Reading an interface of mixed charge and grease: a minibinder against lactoylglutathione lyase

How does a small protein hold a surface that is oily in one spot and charged in the next? The site here, on lactoylglutathione lyase from Periweissella, sets small and aromatic side chains among acids and bases, so a binder has to bury grease without stranding charge. Everything that follows about structure and binding is calculated; no experiment stands behind it.

The target's sequence: MKPKTISTHTIPVKNAAREFRFFHEVFDIPVVEHENFEHLILQQERLVLDENAEPTELTLTVKDHQAELANHLASYYVTQVGEPVEEGQKVVFTIKDFEDNTIKIIANK

The 78-residue starting binder: RRYADMSKDFDGFEVENIDVSIRGNKVTVYILFGKRLYYFSFNMDDDDFDENGDLNDSGYERAEEAVTEYLRKVVARQ

Predicted structure:
């Protein structure tokens, strides 16, 4: 499941290797070798894993429907916070990444 | 999906962060080294895992050798 959008391309981290793994493995974000090291690319921009950035909540949008997303998160043992919340034609999941940061995922009903 | 608790020093190469995922016999290592992200995968023998699917002592030794060799290649390409 690859996200369509991310609310910011600068992601605060304490362990950049762990957060890189989270986005690459859970969300299938492509890894591209550039200048002899690896980059995560989304919306044609590099995700920046910044140990000095201030904590912020991230929001992802996906094309997947609620059932597909729920099954995917469960299969990767991703912690979900509470139940998904319906908002119009969308459903919002709240999860924890591997660094216990809060991420919201907006999916289709 | 398995985490392994890896050293940050590999034959004198000091990494800033490391994270390891295990899926069956496939070990994938994610490394922050010199402020740059790298990752690679390799397969290990069944004998390198305990009954819970975690790396045993020989598994850790082989993983450390793999990381060291990978970092040598990274440095050689600089």
């Amino acid at each position: 499941m690859k996200p369509k959008t991310i609310s910011t391309h600068t992601i605060p981290v304490k362990n950049a290797a762990r957060e890189f793994r989270f986005f690459h493995e859970v969300f299938d974000i492509p890894v591209v070798e550039h200048e002899n090291f690896e980059h995560l690319i989304l919306q044609q921009e590099r995700l920046v894993l910044d140990e000095n950035a201030e904590p912020t909540e991230l929001t992802l949008t996906v094309k997947d429907h609620q059932a597909e997303l729920a099954n995917h998160l469960a299969s990767y043992y991703v912690t979900q916070v509470g139940e998904p919340v319906e908002e119009g034609q969308k459903v919002v999941f709240t999860i924890k990444d591997f660094e216990d940061n809060t991420i919201k995922i907006i999916a289709n009903k | 999906r398995r985490y392994a608790d890896m050293s940050k020093d590999f034959d004198g190469f000091e990494v800033e962060n490391i994270d390891v995922s295990i899926r069956g016999n496939k070990v994938t290592v994610y490394i922050l080294f010199g402020k740059r992200l790298y990752y690679f995968s390799f397969n290990m023998d069944d004998d390198d895992f305990d009954e819970n699917g975690d790396l045993n002592d020989s598994g850790y030794e082989r993983a450390e050798e793999a990381v060291t060799e990978y970092l040598r290649k990274v440095v050689a390409r600089q």

In the starting model, the binder's Y30 lies across the target's A17, F20, R21, H24 and E25, while its L37 sits on A16, F20 and L49. Binder D19 pairs with R21, K35 with E51, and R77 with E33. This design is the first current lead.

1. Q: Take N to Q at position 17 together with R to A at position 77. N17, on a strand, packs on the target's N15 and hydrogen-bonds to the backbone of A16; R77, on the helix, forms a salt bridge with E33. Does this variant make a weaker binder?
A: Not weaker, just equivalent, by prediction, so the current lead stays. Q17 still packs on N15 and reaches the backbone of K14, A16 and A17, while A77 has almost no contact. Perhaps the longer amide's extra hydrogen bonds offset the lost salt bridge, though the pair cannot be separated.

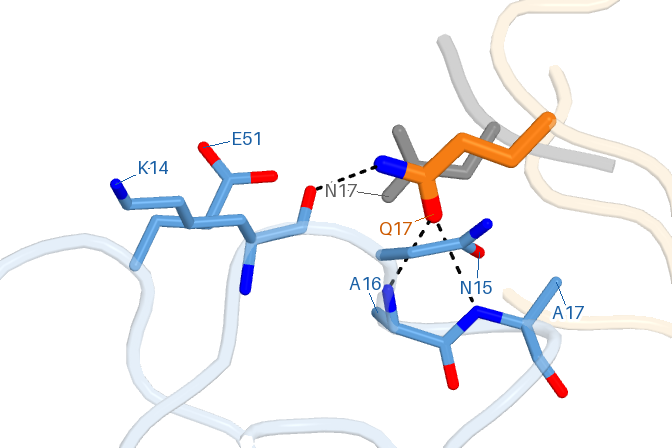
Q17 in orange over the old N17 in gray, beside the target's N15, A16 and A17 in blue. Here and below, any dashes link polar atoms that lie close in one sampled model; the discussion ignores those that don't recur across predictions.

2. Q: Now R to F at position 1, with L to Y at position 32. R1, in the loop at the chain's start, pairs with E25 and packs on Y76; L32, on a strand, only grazes A16 and A17. If the variant is made, does the binder lose its grip?
A: No, the grip is predicted to tighten by a large margin, and both substitutions carry forward. F1 keeps its packing on E25 and Y76 without the salt bridge. Y32 packs on A16 and E51 and hydrogen-bonds to E51, a likely gain because tyrosine offers both a ring and a polar group. Neither substitution is tested alone.

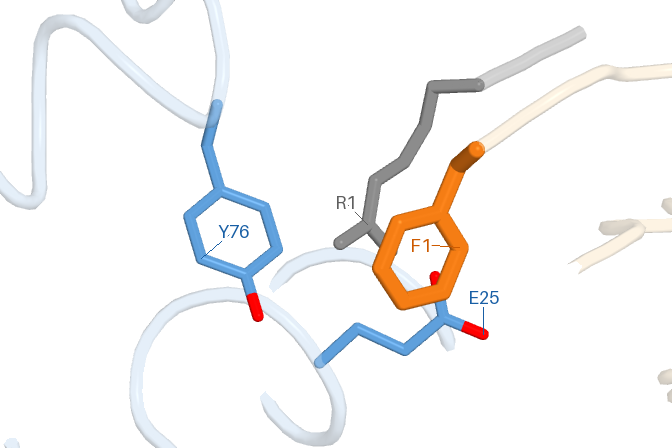
The substitution R to F at position 1, near the target's E25 and Y76.

3. Q: Y to L at position 30 joins R to Y at position 77. Y30 is the broad central contact, and it also hydrogen-bonds to E25; R77 now hydrogen-bonds to the backbone of N36. Is the effect on affinity positive, negative or null?
A: Negative, and strongly so, in the prediction; the current lead stays. The model finds no dependable placement for this variant, so there are no new contacts to read. Leucine cannot supply tyrosine's hydrogen bond, which may contribute, but R77 changes as well.

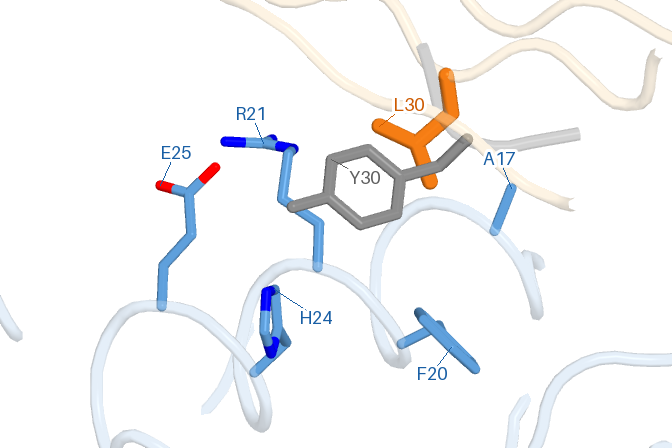
The substitution Y to L at position 30, with the target's F20, R21, H24 and E25.

4. Q: Consider Y to W at position 3 and S to Y at position 21. Y3, in a loop, packs on R21 and hydrogen-bonds to it; S21, on a strand, hydrogen-bonds to E25. Any binding benefit?
A: None predicted. It is a serious liability, and the current lead stays. The variant's position on the target is too uncertain to interpret. One possible reason is bulk, since both new side chains are larger than the ones they replace.

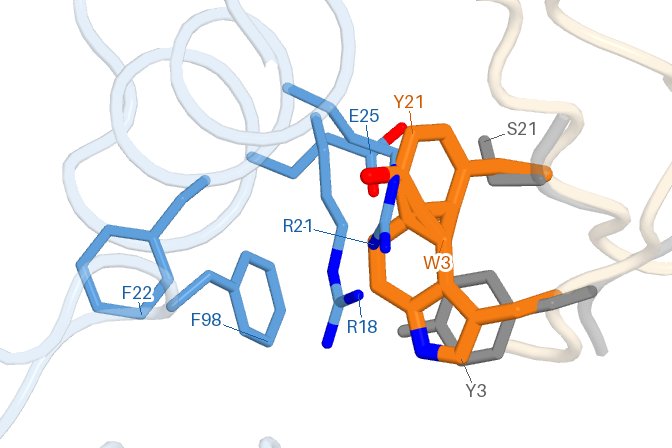
The substitutions Y to W at position 3 and S to Y at position 21, laid onto the earlier design's pose near the target's R21 and E25.

5. Q: Here S to D at position 21 comes with L to Q at position 37. S21 hydrogen-bonds to E25, while L37 packs on A16, F20 and L49, its backbone bonded to that of E38. Does the pair weaken the binder?
A: Yes, it is predicted to be far weaker, and the current lead stays. Again no trustworthy pose emerges. The chemistry offers two suspects: D21 would bring a negative charge toward acidic E25, and Q37 would put a polar group among greasy neighbors.

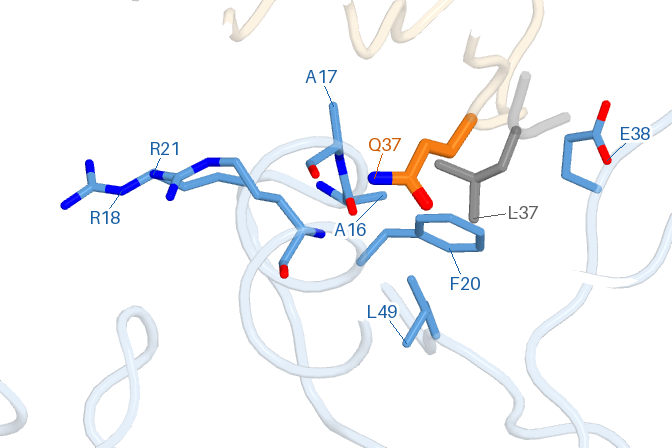
The substitution L to Q at position 37, laid onto the earlier design's pose near the target's A16, F20 and L49.

6. Q: Try D to L at position 19 with R to A at position 77. D19, on a strand, packs on A17, R18 and R21 and forms a salt bridge with R21; R77 hydrogen-bonds to the backbone of N36. Does the binder lose its grip?
A: Yes, its grip is expected to loosen greatly, so the current lead stays. The modelled interface is no longer well defined. Leucine has no charge to offer R21, a plausible cause, though the loss of R77 may also count.

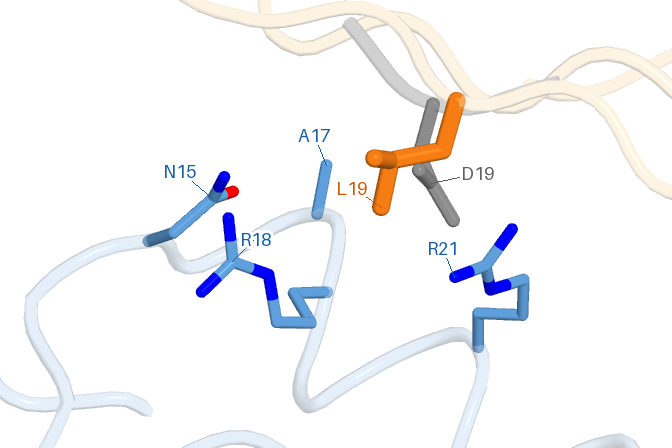
The substitution D to L at position 19, beside the target's A17, R18 and R21.

7. Q: Y to L at position 32 restores the starting residue there, and F to I at position 40 comes with it. Y32 packs on A16 and hydrogen-bonds to E51; F40 has no steady contact with the target. Positive, negative or null?
A: Strongly negative, as predicted, and the current lead stays. L32 merely brushes A16, A17 and E51. The lost hydrogen bond is a likely part of the cost, but F40, away from the target, could matter to the binder's own fold.

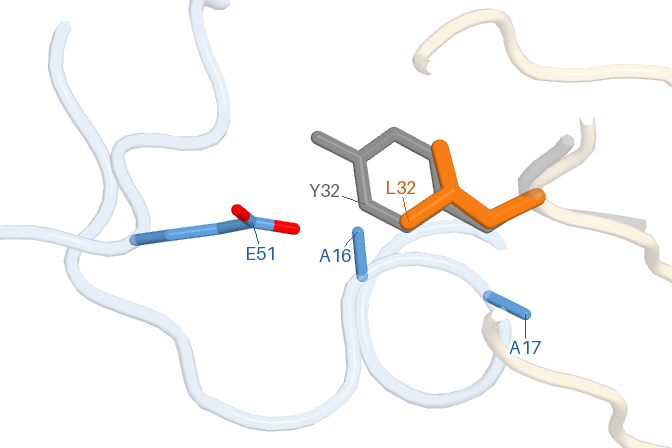
The substitution Y to L at position 32, with the target's A16, A17 and E51.

8. Q: What of Y to G at position 3 plus K to I at position 35? Y3 packs on R21 and hydrogen-bonds to it; K35, in a loop, forms a salt bridge with E51. Is there a benefit?
A: No, a large predicted loss, and the current lead stays. No pose is reliable enough to show new contacts. Glycine has no side chain to lay on R21, and isoleucine has no charge for E51, so either substitution could be to blame.

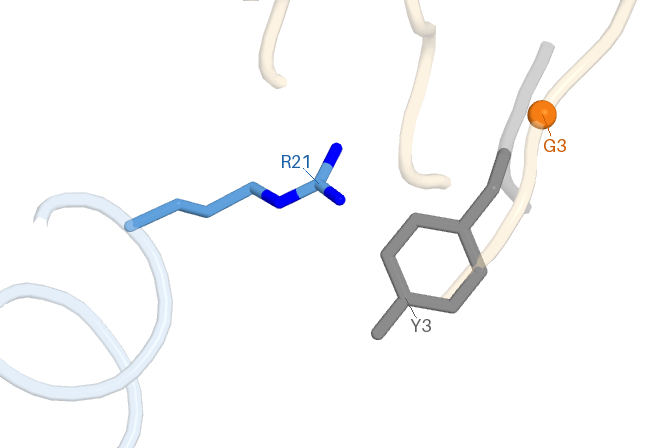
The substitution Y to G at position 3, near the target's R21.

9. Q: Y to E at position 3 is paired with Y to W at position 30. Y3 rests on R21, and Y30 covers A17, F20, R21, H24 and E25 while hydrogen-bonding to E25. Is this variant a weaker binder?
A: Yes, much weaker by prediction; the current lead stays. The model cannot settle the variant on the site. E3 could in principle attract R21, yet that does not rescue the pair. Tryptophan is bulkier than tyrosine, which may be a problem at position 30.

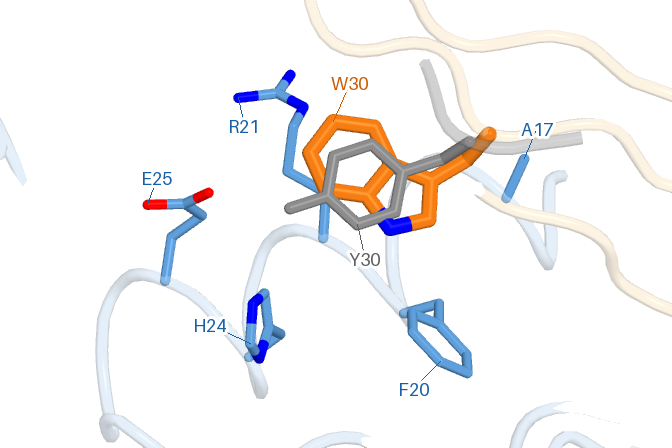
The substitution Y to W at position 30, with the target's F20, R21, H24 and E25.

10. Q: Move off the interface: D to E at position 5 and S to K at position 7, both in a loop with no steady target contact. Would the grip loosen?
A: No, it is predicted to tighten plainly, and both substitutions carry forward. Neither new side chain touches the target. Binder E16 no longer sits close to the like-charged E51, but the contacts do not really explain the gain.

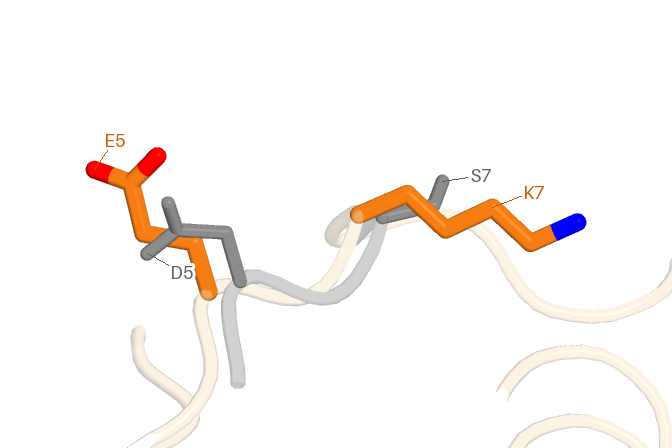
The substitutions D to E at position 5 and S to K at position 7, with no target residue close enough to draw.

11. Q: Y to K at position 32 comes with R to K at position 36. Y32 packs on A16 and hydrogen-bonds to E51; R36, on a strand, packs on F37. What is the effect on affinity?
A: Negative, a plain predicted loss, so the current lead stays. K32 gains a salt bridge with E51, but K35 loses its own, and F1 drops its contact with E25. K36 still packs on F37. Perhaps the new charge mostly replaces an old one, while the aromatic packing is gone.

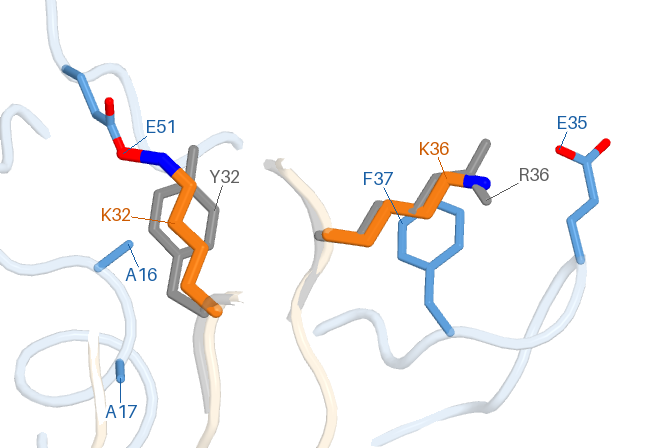
The substitutions Y to K at position 32 and R to K at position 36, near the target's E51 and F37.

12. Q: D to G at position 19 meets Y to F at position 70. D19 forms its salt bridge with R21 and packs on A17 and R18; Y70, on the helix, hardly meets E38. Any benefit to binding?
A: None; the prediction is a heavy loss, and the current lead stays. The variant has no well-determined pose. Glycine removes the charge that faces R21, the likelier cause given how little Y70 touches, though this is not isolated.

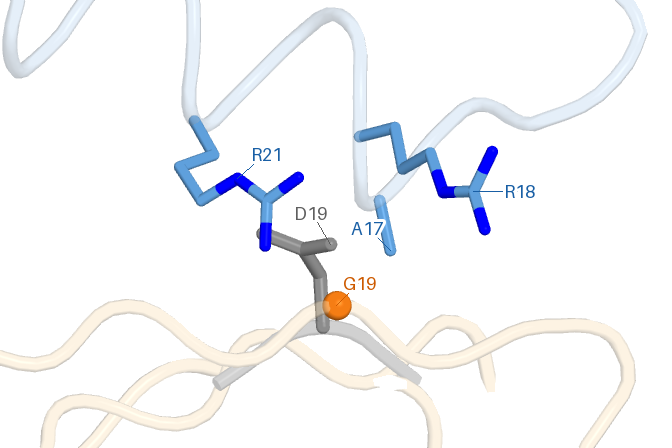
The substitution D to G at position 19, with the target's A17, R18 and R21.

13. Q: N to S at position 17 is joined by D to A at position 48. N17 packs on N15 and hydrogen-bonds to the backbone of A16; D48, in a loop, has no steady target contact. Does the binder become weaker?
A: Not weaker; stronger, in the prediction, and both substitutions carry forward. S17 hydrogen-bonds to the backbone of A17 instead. L37 trades A16 for E38, Y39 gains F20, and F1 loses E25. Serine's small polar side chain evidently suits the model here, but the contacts leave the gain largely unexplained.

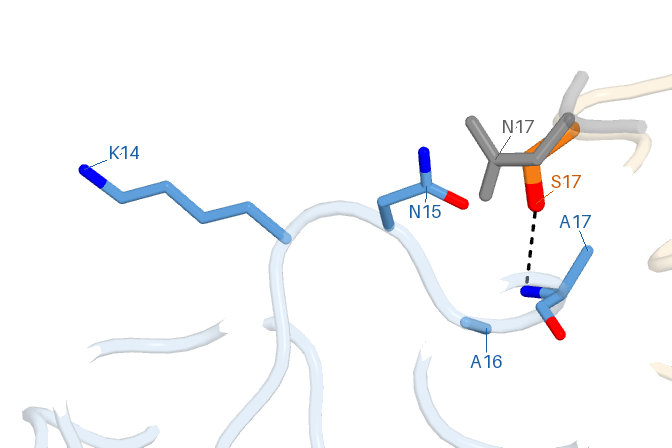
The substitution N to S at position 17, beside the target's N15, A16 and A17.

14. Q: Away from the target again, K to T at position 8 and D to E at position 47 both fall in loops without steady contact. Does the grip suffer?
A: Yes, it is predicted to loosen plainly, and the current lead stays. The new residues touch nothing on the target. L37 swaps E38 for A16 and R77 stops packing on N36, shifts too small to account clearly for the result.

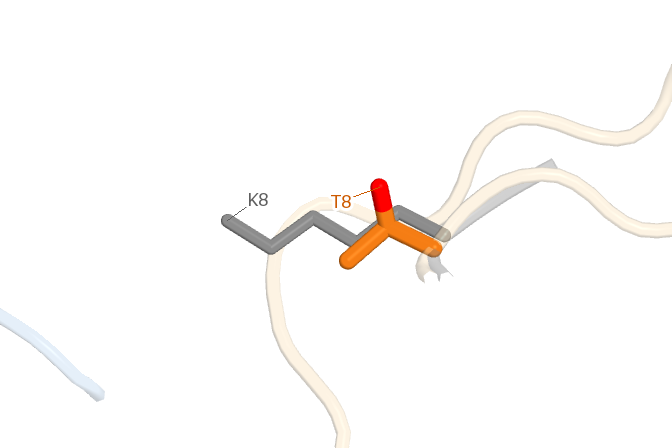
The substitution K to T at position 8, with no target residue close enough to draw.

15. Q: Consider F to H at position 1 and L to F at position 37. F1 packs on Y76; L37 packs on F20, E38 and L49. Is the effect positive, negative or null?
A: Strongly negative, by prediction, and the current lead stays. H1 still packs on Y76, and F37 keeps every L37 contact and adds A16. Yet Y39 loses F20, and R77 loses N36. A larger ring at position 37 may disturb its surroundings, so more local contact is not automatically better.

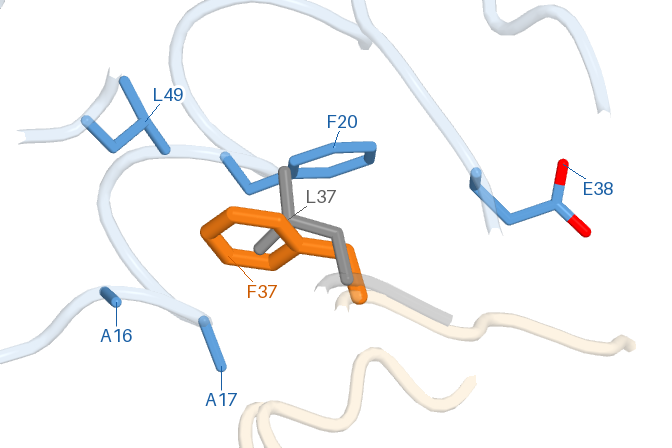
The substitution L to F at position 37, among the target's A16, F20, E38 and L49.

16. Q: L to F at position 37 returns, now with Y to R at position 39. L37 packs on F20, E38 and L49; Y39, on the same strand, packs on F20, V31 and E38. Does binding benefit?
A: No, a large predicted loss, and the current lead stays. R39 forms a salt bridge with E38 but gives up F20 and V31, while Y32 loses its hydrogen bond to E51. One new charge pair probably does not repay the lost greasy packing.

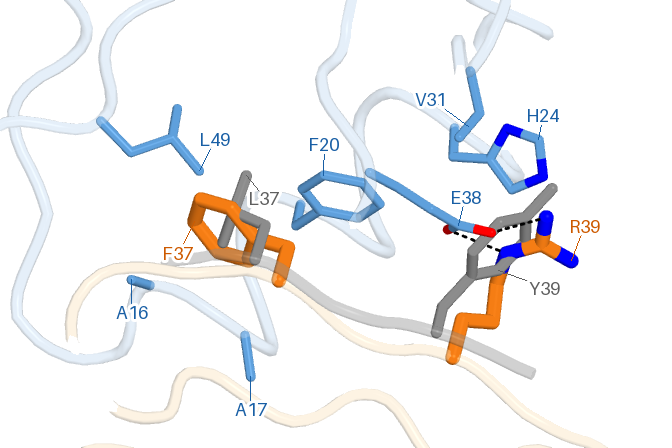
The substitutions L to F at position 37 and Y to R at position 39, near the target's F20, V31 and E38.

17. Q: Two aromatics become methionine: F to M at position 1 and Y to M at position 32. F1 packs on Y76; Y32 packs on A16 and hydrogen-bonds to E51. Is the result a weaker binder?
A: Yes, far weaker by prediction, and the current lead stays. M1 only skims E25, and M32 makes just faint contact with A16, A17 and E51. Methionine is greasy but has neither an aromatic ring nor tyrosine's hydroxyl, a likely reason for the loss.

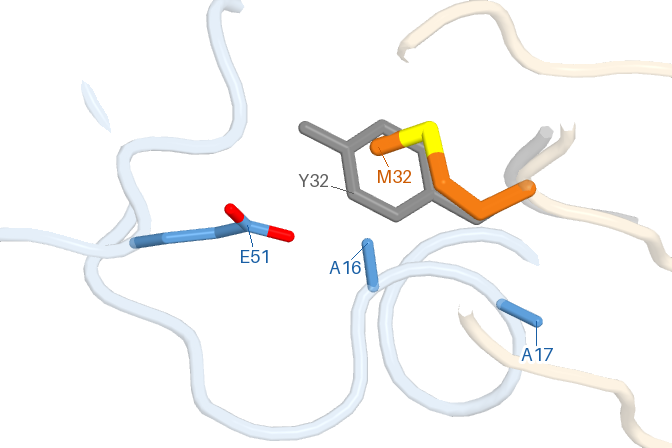
The substitution Y to M at position 32, with the target's A16, A17 and E51.

18. Q: Finally in form a gentle pair, I to V at position 31 and R to Q at position 36. I31, on a strand, scarcely meets A17; R36 packs on F37. Would the grip loosen?
A: Yes, greatly, in the prediction, and the current lead stays. V31 and Q36 keep much the same contacts as before, while Y39 loses F20. Q36 lacks arginine's charge, but the contacts do not explain so large a drop.

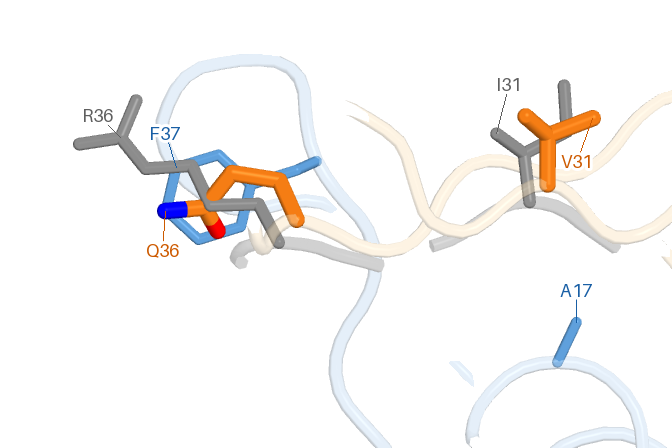
The substitutions I to V at position 31 and R to Q at position 36, near the target's A17 and F37.

The overall best is therefore the variant from paragraph 13, predicted to bind far better than the start. It carries F1, E5, K7, S17, Y32 and A48.

The best design's sequence: FRYAEMKKDFDGFEVESIDVSIRGNKVTVYIYFGKRLYYFSFNMDDDAFDENGDLNDSGYERAEEAVTEYLRKVVARQ

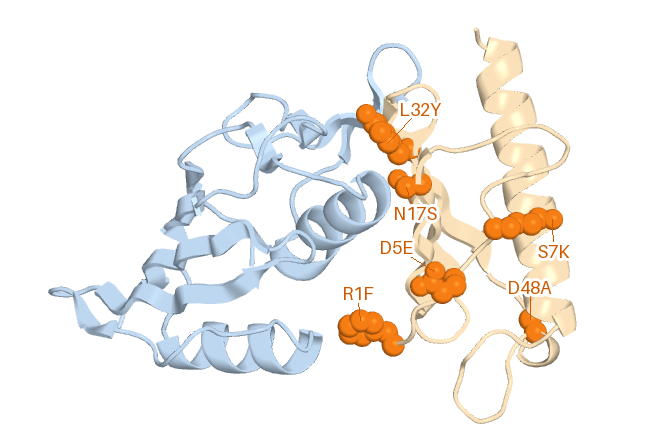
The whole final complex, target in pale blue and binder in pale orange, with the side chains that differ from the start as orange spheres.

So what does this target want from a binder? The predictions favor tyrosine at position 30, across the helix residues F20, R21, H24 and E25, and tyrosine at position 32, where a ring meets A16 and a hydroxyl can serve E51. Leucine, lysine and methionine all fare worse at 32, though always with a partner substitution. They favor acidic D19 facing R21, Y3 beside it, small polar S21 near E25, and K35 opposite E51. At position 37 they favor leucine; glutamine and phenylalanine both come with large losses. Y39 supplies greasy packing that arginine gives up, and an aromatic at position 1 suits Y76. Position 17 is more forgiving, accepting N, Q or S. R77 is less certain: losing it costs nothing visible in one early pair, and its later losses are tangled with other changes.

What the predictions advise against is removing charge opposite R21 or E51, bringing acid toward E25, or trading aromatic packing for a lone salt bridge. Most of these lessons rest on paired substitutions, so they are leads to test singly. Residues that never touch the target deserve the same care, since changes there move the predictions both ways.